# Antibody Fv variants against sulredoxin

Target, sulredoxin from Methanomassiliicoccales (possibly one domain of it): MVKTVVCLTSEVLPGSMRSVEVIGRSVLVVNVEGTFYAIDGICSHGLADLSRGKLEGHILQCPRHEARFDVRNGKVLSGPVAIEGRAWDLRTYPVFVEKGCLTVDV

Starting heavy chain (HC) and light chain (LC), each numbered sequentially: VH: QVQLVQSGAEVKKPGASVKVSCKAFGYTFTSYMLHWVRQAPGQGLEWVGWINGYYGRTNYAQKFQGRVTMTRDTSISTAYMELSRLRSDDTAVYYCARELGQYQGLAIWGQGTMVTVSS VL: DIQMTQSPSSVSASVGDRVTIACRASESVFNSLNWYQQRPGKAPQLLIYAANKLHSGVPSRFSGSGSGTDFTLTINSLQPEDFATYYCQQDWREPLTFGGGTKLEIK

Predicted starting complex, target first:
């Protein structure tokens, strides 16, 4: 696993998220009411960009087939509604805040 | 037999609207997204948008936003694409296409509907 | 929008040849890339999805490779029915975008 400074804390406001690429992986950094989380940025159902999804609280809905995930732990909350296939739990990454910088351990 | 059957060719004048239908056979219509893709004569493929068969939620390419409306009628397993304020550069074959499902590769294509816009 | 650039725009080849077609995305699409074949007067047909997964019923002489921004479609031992136009397409982000196409012609 590789620790990488991915952005400044000021670049991810509360209730928002930011897609970053770390060693060829899409990583999504999410600010839930001041707490930062990092998860896979690729929807496990259909390979869509989760950064284009809808975040309400800690619940992220994929923009394409609407699978829903808890960003705090990566757990799938519901698979795609009615659409064929299934989603899997997203990988999570440790996040550290040091001197206004976000570091993700990928 | 999974297939998509589209409505017939249309000839329209500039400023008119066209509505193309796409009837699905052999699969559960609401379990898949349908896409609309067009191809002008001698040109490449251009994505118009998609519709979720279950919810009817849509996503359109920006260049069509405000001119395209995609709908569906789940009782007859049919999707529709309506394009308004037609111009000559809307002349194209319009395809409906179904995703694989989980993956979004367009696995099943309709036969295409030629829409000709001429004065 | 993510722009997809194919090269070459056309290629002449003989039956039995190995042909490669390149596709470049203007930004990373990771593995969210599809390849289609279109014969004249016909709808496109899916060949490859998720960069390298062969669609059901597609002959094994077709393969896809690459990730991120650079992708390749390879046809080993070209057959007469393979003379067609080939398109790459990303499905990472809307709007979904296609490459300009590569026309494969008989030499």
């Amino acid at each position: 696993m590789v620790k990488t400074v991915v952005c400044l804390t000021s670049e991810v406001l509360p209730g928002s998220m930011r897609s970053v690429e770390v060693i060829g992986r899409s990583v999504l950094v999410v600010n839930v009411e001041g707490t930062f989380y990092a998860i896979d940025g690729i929807c496990s159902h259909g390979l869509a960009d989760l950064s284009r999804g809808k975040l309400e609280g800690h619940i992220l809905q994929c923009p394409r087939h609407e699978a829903r995930f808890d960003v705090r732990n990566g757990k799938v909350l519901s698979g795609p509604v009615a659409i064929e296939g299934r989603a899997w739990d997203l990988r999570t990454y440790p996040v550290f805040v040091e001197k206004g910088c976000l570091t993700v351990d990928v | 037999q999974v297939q998509l059957v589209q409505s017939g060719a249309e000839v329209k004048k500039p400023g008119a609207s066209v509505k193309v239908s796409c009837k699905a056979f052999g699969y559960t219509f609401t379990s898949y997204m349908l896409h609309w893709v067009r191809q002008a004569p001698g040109q490449g493929l251009e994505w118009v948008g998609w519709i979720n068969g279950y919810y009817g939620r849509t996503n359109y390419a920006q260049k069509f936003q405000g001119r395209v409306t995609m709908t569906r009628d789940t009782s007859i397993s049919t999707a529709y694409m309506e394009l308004s304020r037609l111009r000559s550069d809307d002349t194209a074959v319009y395809y409906c296409a179904r995703e694989l499902g989980q993956y979004q590769g367009l696995a099943i294509w309709g036969q295409g509907t030629m829409v000709t816009v001429s004065s | 929008d993510i722009q997809m650039t194919q090269s070459p725009s056309s290629v002449s080849a003989s039956v039995g040849d190995r042909v490669t077609i390149a596709c470049r995305a203007s930004e990373s699409v990771f593995n969210s890339l599809n390849w289609y074949q279109q014969r004249p007067g016909k709808a496109p047909q899916l060949l490859i999805y998720a960069a390298n997964k062969l669609h059901s019923g597609v002959p094994s002489r077709f393969s896809g490779s690459g990730s991120g921004t650079d992708f390749t479609l390879t046809i080993n031992s070209l057959q007469p029915e393979d003379f067609a136009t080939y398109y790459c397409q990303q499905d990472w982000r809307e709007p979904l975008t296609f490459g300009g196409g590569t026309k494969l012609e008989i030499k």

All structures and binding outcomes here are computed predictions, not measurements.

1. Does HC N52Y, in CDR-H2, favour or disfavour binding? Result: It strongly disfavours predicted binding, and the starting sequence remains the working design. The asparagine only grazes target E66 and I83, and with tyrosine the complex cannot be modelled reliably. There may be too little room for a large ring.

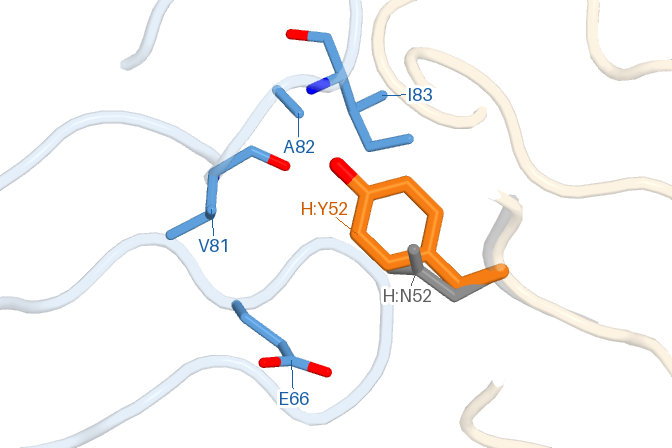
HC N52Y overlaid on the earlier pose, with the old side chain gray, the new one orange and target E66, V81, A82 and I83 blue. Only one of the repeated predictions is pictured each time, with dashes for its possible hydrogen bonds; the discussion ignores those that don't recur across predictions.

2. Does LC W92F, in CDR-L3, tighten or loosen the modelled complex? Result: It tightens the modelled complex and joins the working design. Phenylalanine gives up tryptophan's contact with target L47, but still rests against target I42, A48 and D49 and keeps its backbone hydrogen bonds to target D49 and R64. LC F30 also reaches target G24. The smaller ring may let the light chain settle more comfortably.

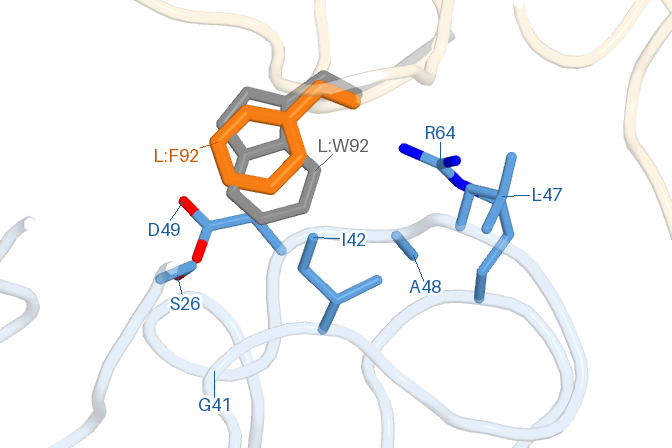
LC W92F beside target I42, L47, A48, D49 and R64.

3. Assess whether HC M33G in CDR-H1, together with LC F30L in CDR-L1, damages binding. Result: Predicted binding suffers severely, and neither substitution is kept. HC M33 lies against target H65 and I83, while LC F30 covers target E21, G24, R25, S26 and I42. The candidate has no dependable placement. Both substitutions remove nonpolar surface, so either or both could be responsible.

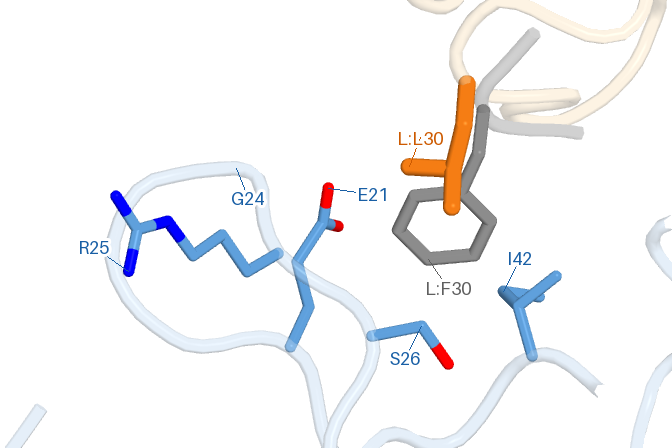
LC F30L beside target E21, G24, R25, S26 and I42.

4. True or false: LC F92S would cost the antibody some binding. Result: True, a large loss is predicted, so phenylalanine stays. Its ring meets target I42, A48 and D49, whereas the serine candidate finds no convincing fit. Serine could in principle make the same backbone hydrogen bonds, which suggests that the ring itself matters.

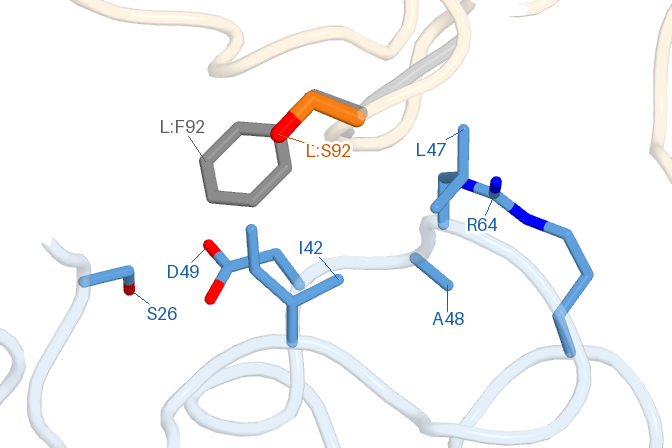
LC F92S overlaid on the earlier pose, near target I42, A48, D49 and R64.

5. Comment on whether HC M33D favours or disfavours binding. Result: It heavily disfavours predicted binding and is set aside. Methionine contacts target H65 and I83, and no trustworthy arrangement emerges with aspartate. A short, charged side chain is probably costly to bury against this partly nonpolar patch.

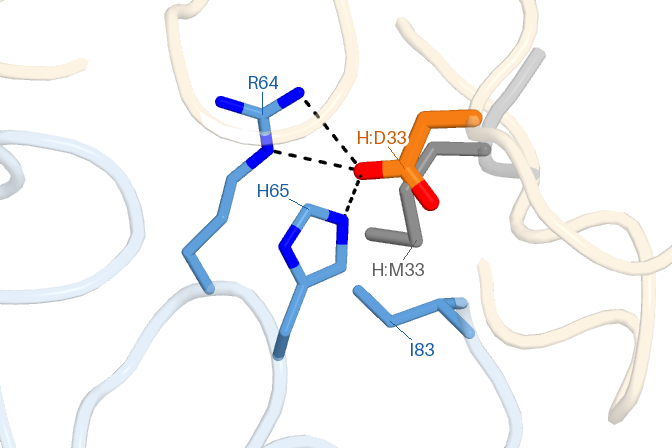
HC M33D beside target R64, H65 and I83.

6. Does HC E99K, in CDR-H3, tighten or loosen the modelled complex? Result: It greatly loosens the modelled complex, so glutamate stays. Glutamate hydrogen-bonds to target H65, while the lysine candidate's position is uncertain. Lysine cannot accept such a bond, and its positive charge may be unwelcome near target R64.

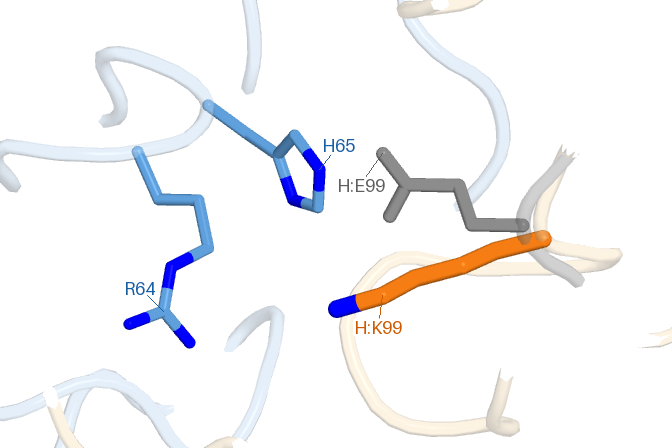
HC E99K overlaid on the earlier pose, near target R64 and H65.

7. Assess whether HC G101S, in CDR-H3, damages binding. Result: It doesn't; predicted binding is about the same, and the working design keeps glycine. Glycine skims target H45, H65, I83 and E84, while serine makes a hydrogen bond between its backbone and that of target G85. LC E94 gains packing against target R64, but HC Q102 loses it at target H45 and LC R93 at target D49. These shifts appear to cancel.

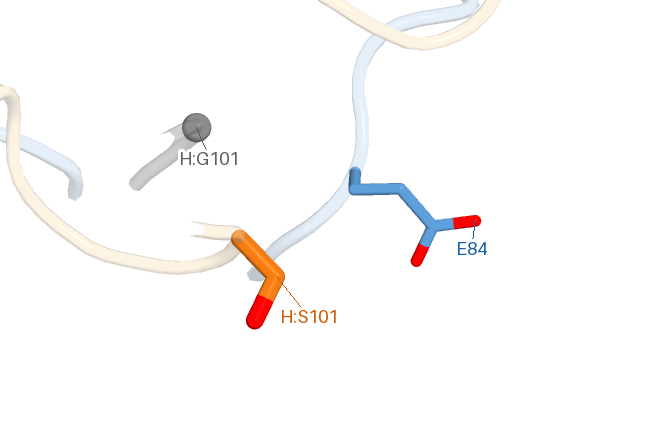
HC G101S beside target E84.

8. True or false: HC Y54G in CDR-H2, together with HC A107D in CDR-H3, would cost some binding. Result: False; predicted binding improves, and both enter the working design. Tyrosine leans on target A82, which glycine only brushes, and HC position 107 has no lasting target contact before or after. HC N52 gains a hydrogen bond to the backbone of target V81, HC Y55 meets target E66, and the HC G101 backbone bonds to target H45. Removing the ring may let its neighbours approach, but neither substitution is tested alone.

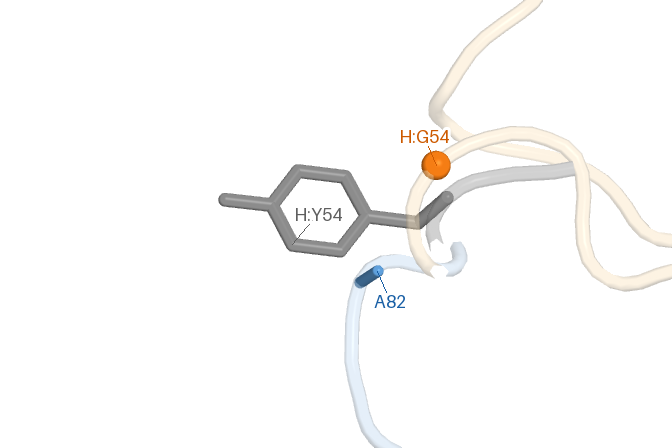
HC Y54G beside target A82.

9. Does HC S31I in CDR-H1, combined with HC E99K, favour or disfavour binding? Result: The pair sharply disfavours predicted binding and is dropped. HC S31 sits against target E84, their backbones hydrogen-bonded, and HC E99 bonds to target H65. The candidate yields no reliable complex. Since E99K alone does similar harm in candidate 6, the effect of isoleucine remains unknown.

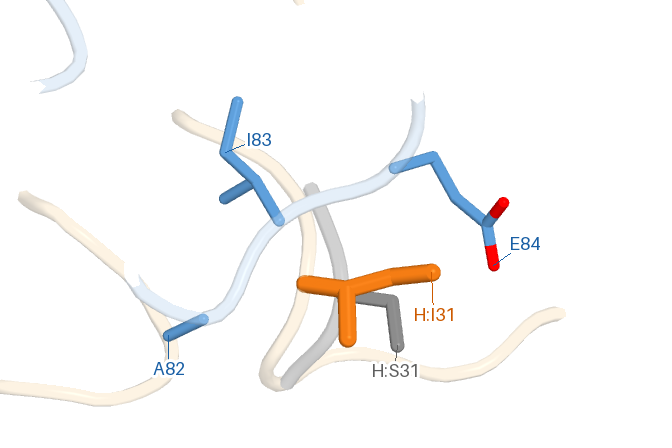
HC S31I overlaid on the earlier pose, near target A82, I83 and E84.

10. In the model, do HC G54I and LC F92L together tighten or loosen the complex? Result: They loosen the modelled complex, and neither is kept. At HC position 54, a faint contact with target A82 becomes a faint one with target V81. Leucine keeps the backbone bonds of LC F92 but loses its packing against target I42 and A48. Despite some gains elsewhere, HC N52 loses its bond to target V81, and HC M33 and Y55 lose packing at target I83 and E66, respectively. Either substitution could contribute.

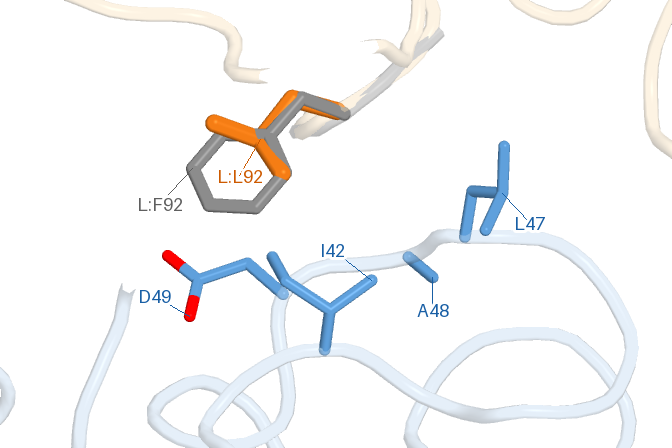
LC F92L beside target I42, L47, A48 and D49.

11. Assess whether HC G54W damages binding. Result: It does; predicted binding suffers, and glycine stays. Tryptophan makes fuller contact with target A82, yet HC N52 loses its bond to target V81 and LC E94 its packing against target R64. That HC N52 bond is absent with tyrosine, isoleucine or tryptophan at HC position 54, suggesting that bulk here displaces a more useful interaction.

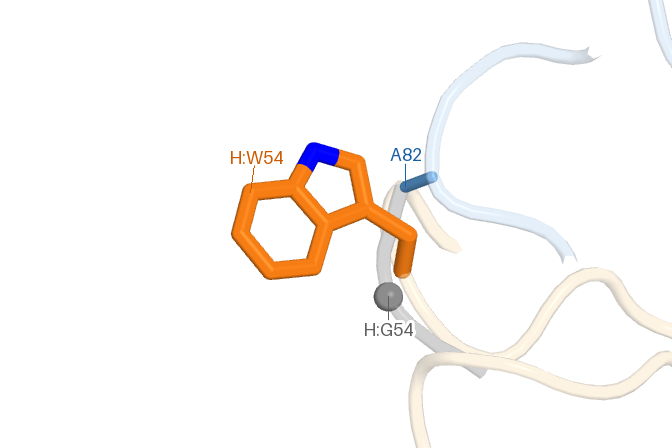
HC G54W beside target A82.

12. True or false: LC S32A, in CDR-L1, would cost the antibody some binding. Result: False; it gains predicted binding and joins the working design. Serine hydrogen-bonds to the backbone of target L47. Alanine instead nestles against that leucine, and LC N31 now touches it too. Nonpolar contact seems to suit this spot better, perhaps because the hydroxyl's bond does not repay the cost of shedding water.

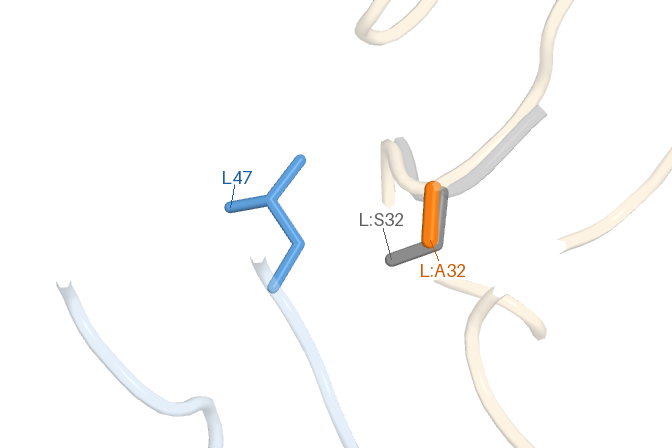
LC S32A beside target L47.

13. Comment on whether LC F92N favours or disfavours binding. Result: It strongly disfavours predicted binding and is discarded. Phenylalanine lies against target A48 and D49, and the asparagine candidate cannot be placed with confidence. As with serine, a small polar group is probably a poor replacement for the ring.

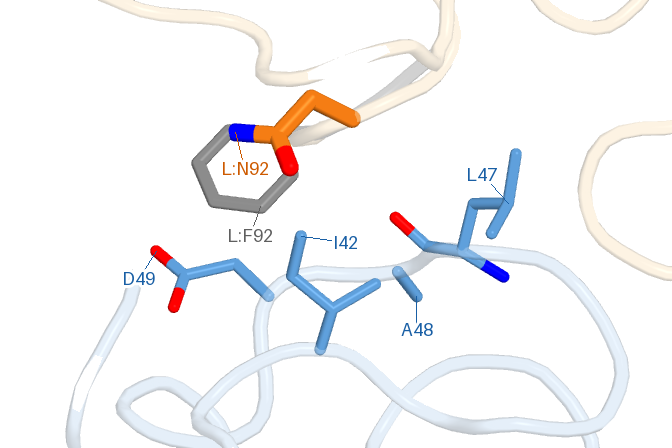
LC F92N overlaid on the earlier pose, near target I42, L47, A48 and D49.

14. Does HC N52Y, paired with HC Q102Y in CDR-H3, tighten or loosen the modelled complex? Result: The modelled complex is much looser, and the working design stands. HC N52 hydrogen-bonds to the target backbone at V81, and HC Q102 does so at target H45 and R86. No clear binding arrangement emerges with the tyrosines. N52Y is already very damaging in candidate 1, so Q102Y cannot be judged separately.

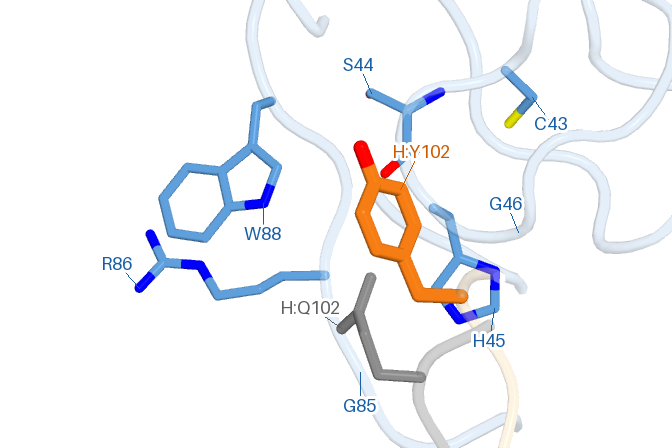
HC Q102Y overlaid on the earlier pose, near target H45, G85, R86 and W88.

15. Assess whether LC F30Y damages binding. Result: It doesn't; predicted binding is essentially stable, and phenylalanine is retained. Tyrosine still covers target E21, R25, S26 and I42, losing only target G24. The shared aromatic ring appears to do the work, with no evident benefit from the hydroxyl.

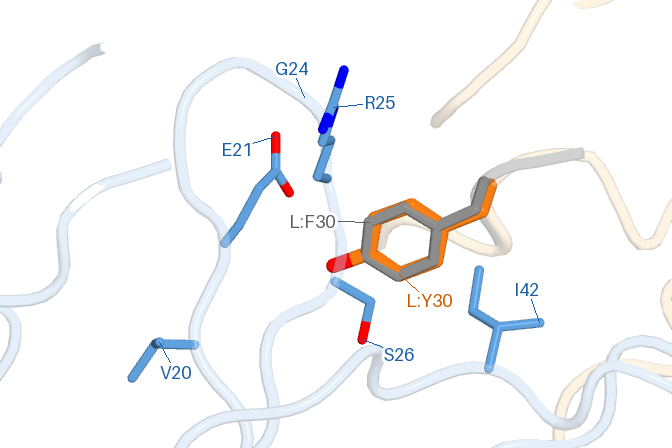
LC F30Y beside target E21, G24, R25, S26 and I42.

The best design overall is candidate 12, which carries HC Y54G, HC A107D, LC S32A and LC W92F. Its interface is confidently modelled, and it is predicted to bind far better than the start.

Final sequence: VH: QVQLVQSGAEVKKPGASVKVSCKAFGYTFTSYMLHWVRQAPGQGLEWVGWINGGYGRTNYAQKFQGRVTMTRDTSISTAYMELSRLRSDDTAVYYCARELGQYQGLDIWGQGTMVTVSS VL: DIQMTQSPSSVSASVGDRVTIACRASESVFNALNWYQQRPGKAPQLLIYAANKLHSGVPSRFSGSGSGTDFTLTINSLQPEDFATYYCQQDFREPLTFGGGTKLEIK

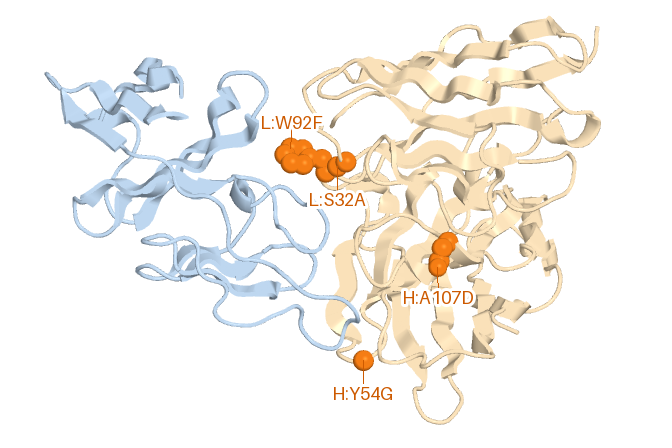
The final complex, with the target pale blue, the antibody pale orange and side chains that differ from the start as orange spheres.

On the light chain, the predictions favour nonpolar contact with the surface around target I42, L47 and A48. Phenylalanine does best at LC 92: tryptophan is poorer, leucine appears only in a poorer pair, and serine and asparagine are best avoided. Alanine is preferred to serine at LC 32, and either phenylalanine or tyrosine serves at LC 30.

On the heavy chain, they favour methionine at HC 33 against target H65 and I83, glutamate at HC 99 bonding to target H65, and asparagine at HC 52 reaching the backbone of target V81, with glycine nearby at HC 54. They argue against aspartate at HC 33, lysine at HC 99, tyrosine at HC 52 and bulk at HC 54.

The best model also has HC Q102 and Q104 hydrogen-bonding to the target backbone, and salt bridges from HC R57 to target E66, LC R93 to target D49 and LC E94 to target R64. These polar and complementary charged side chains look worth preserving, although no candidate tests any of them alone.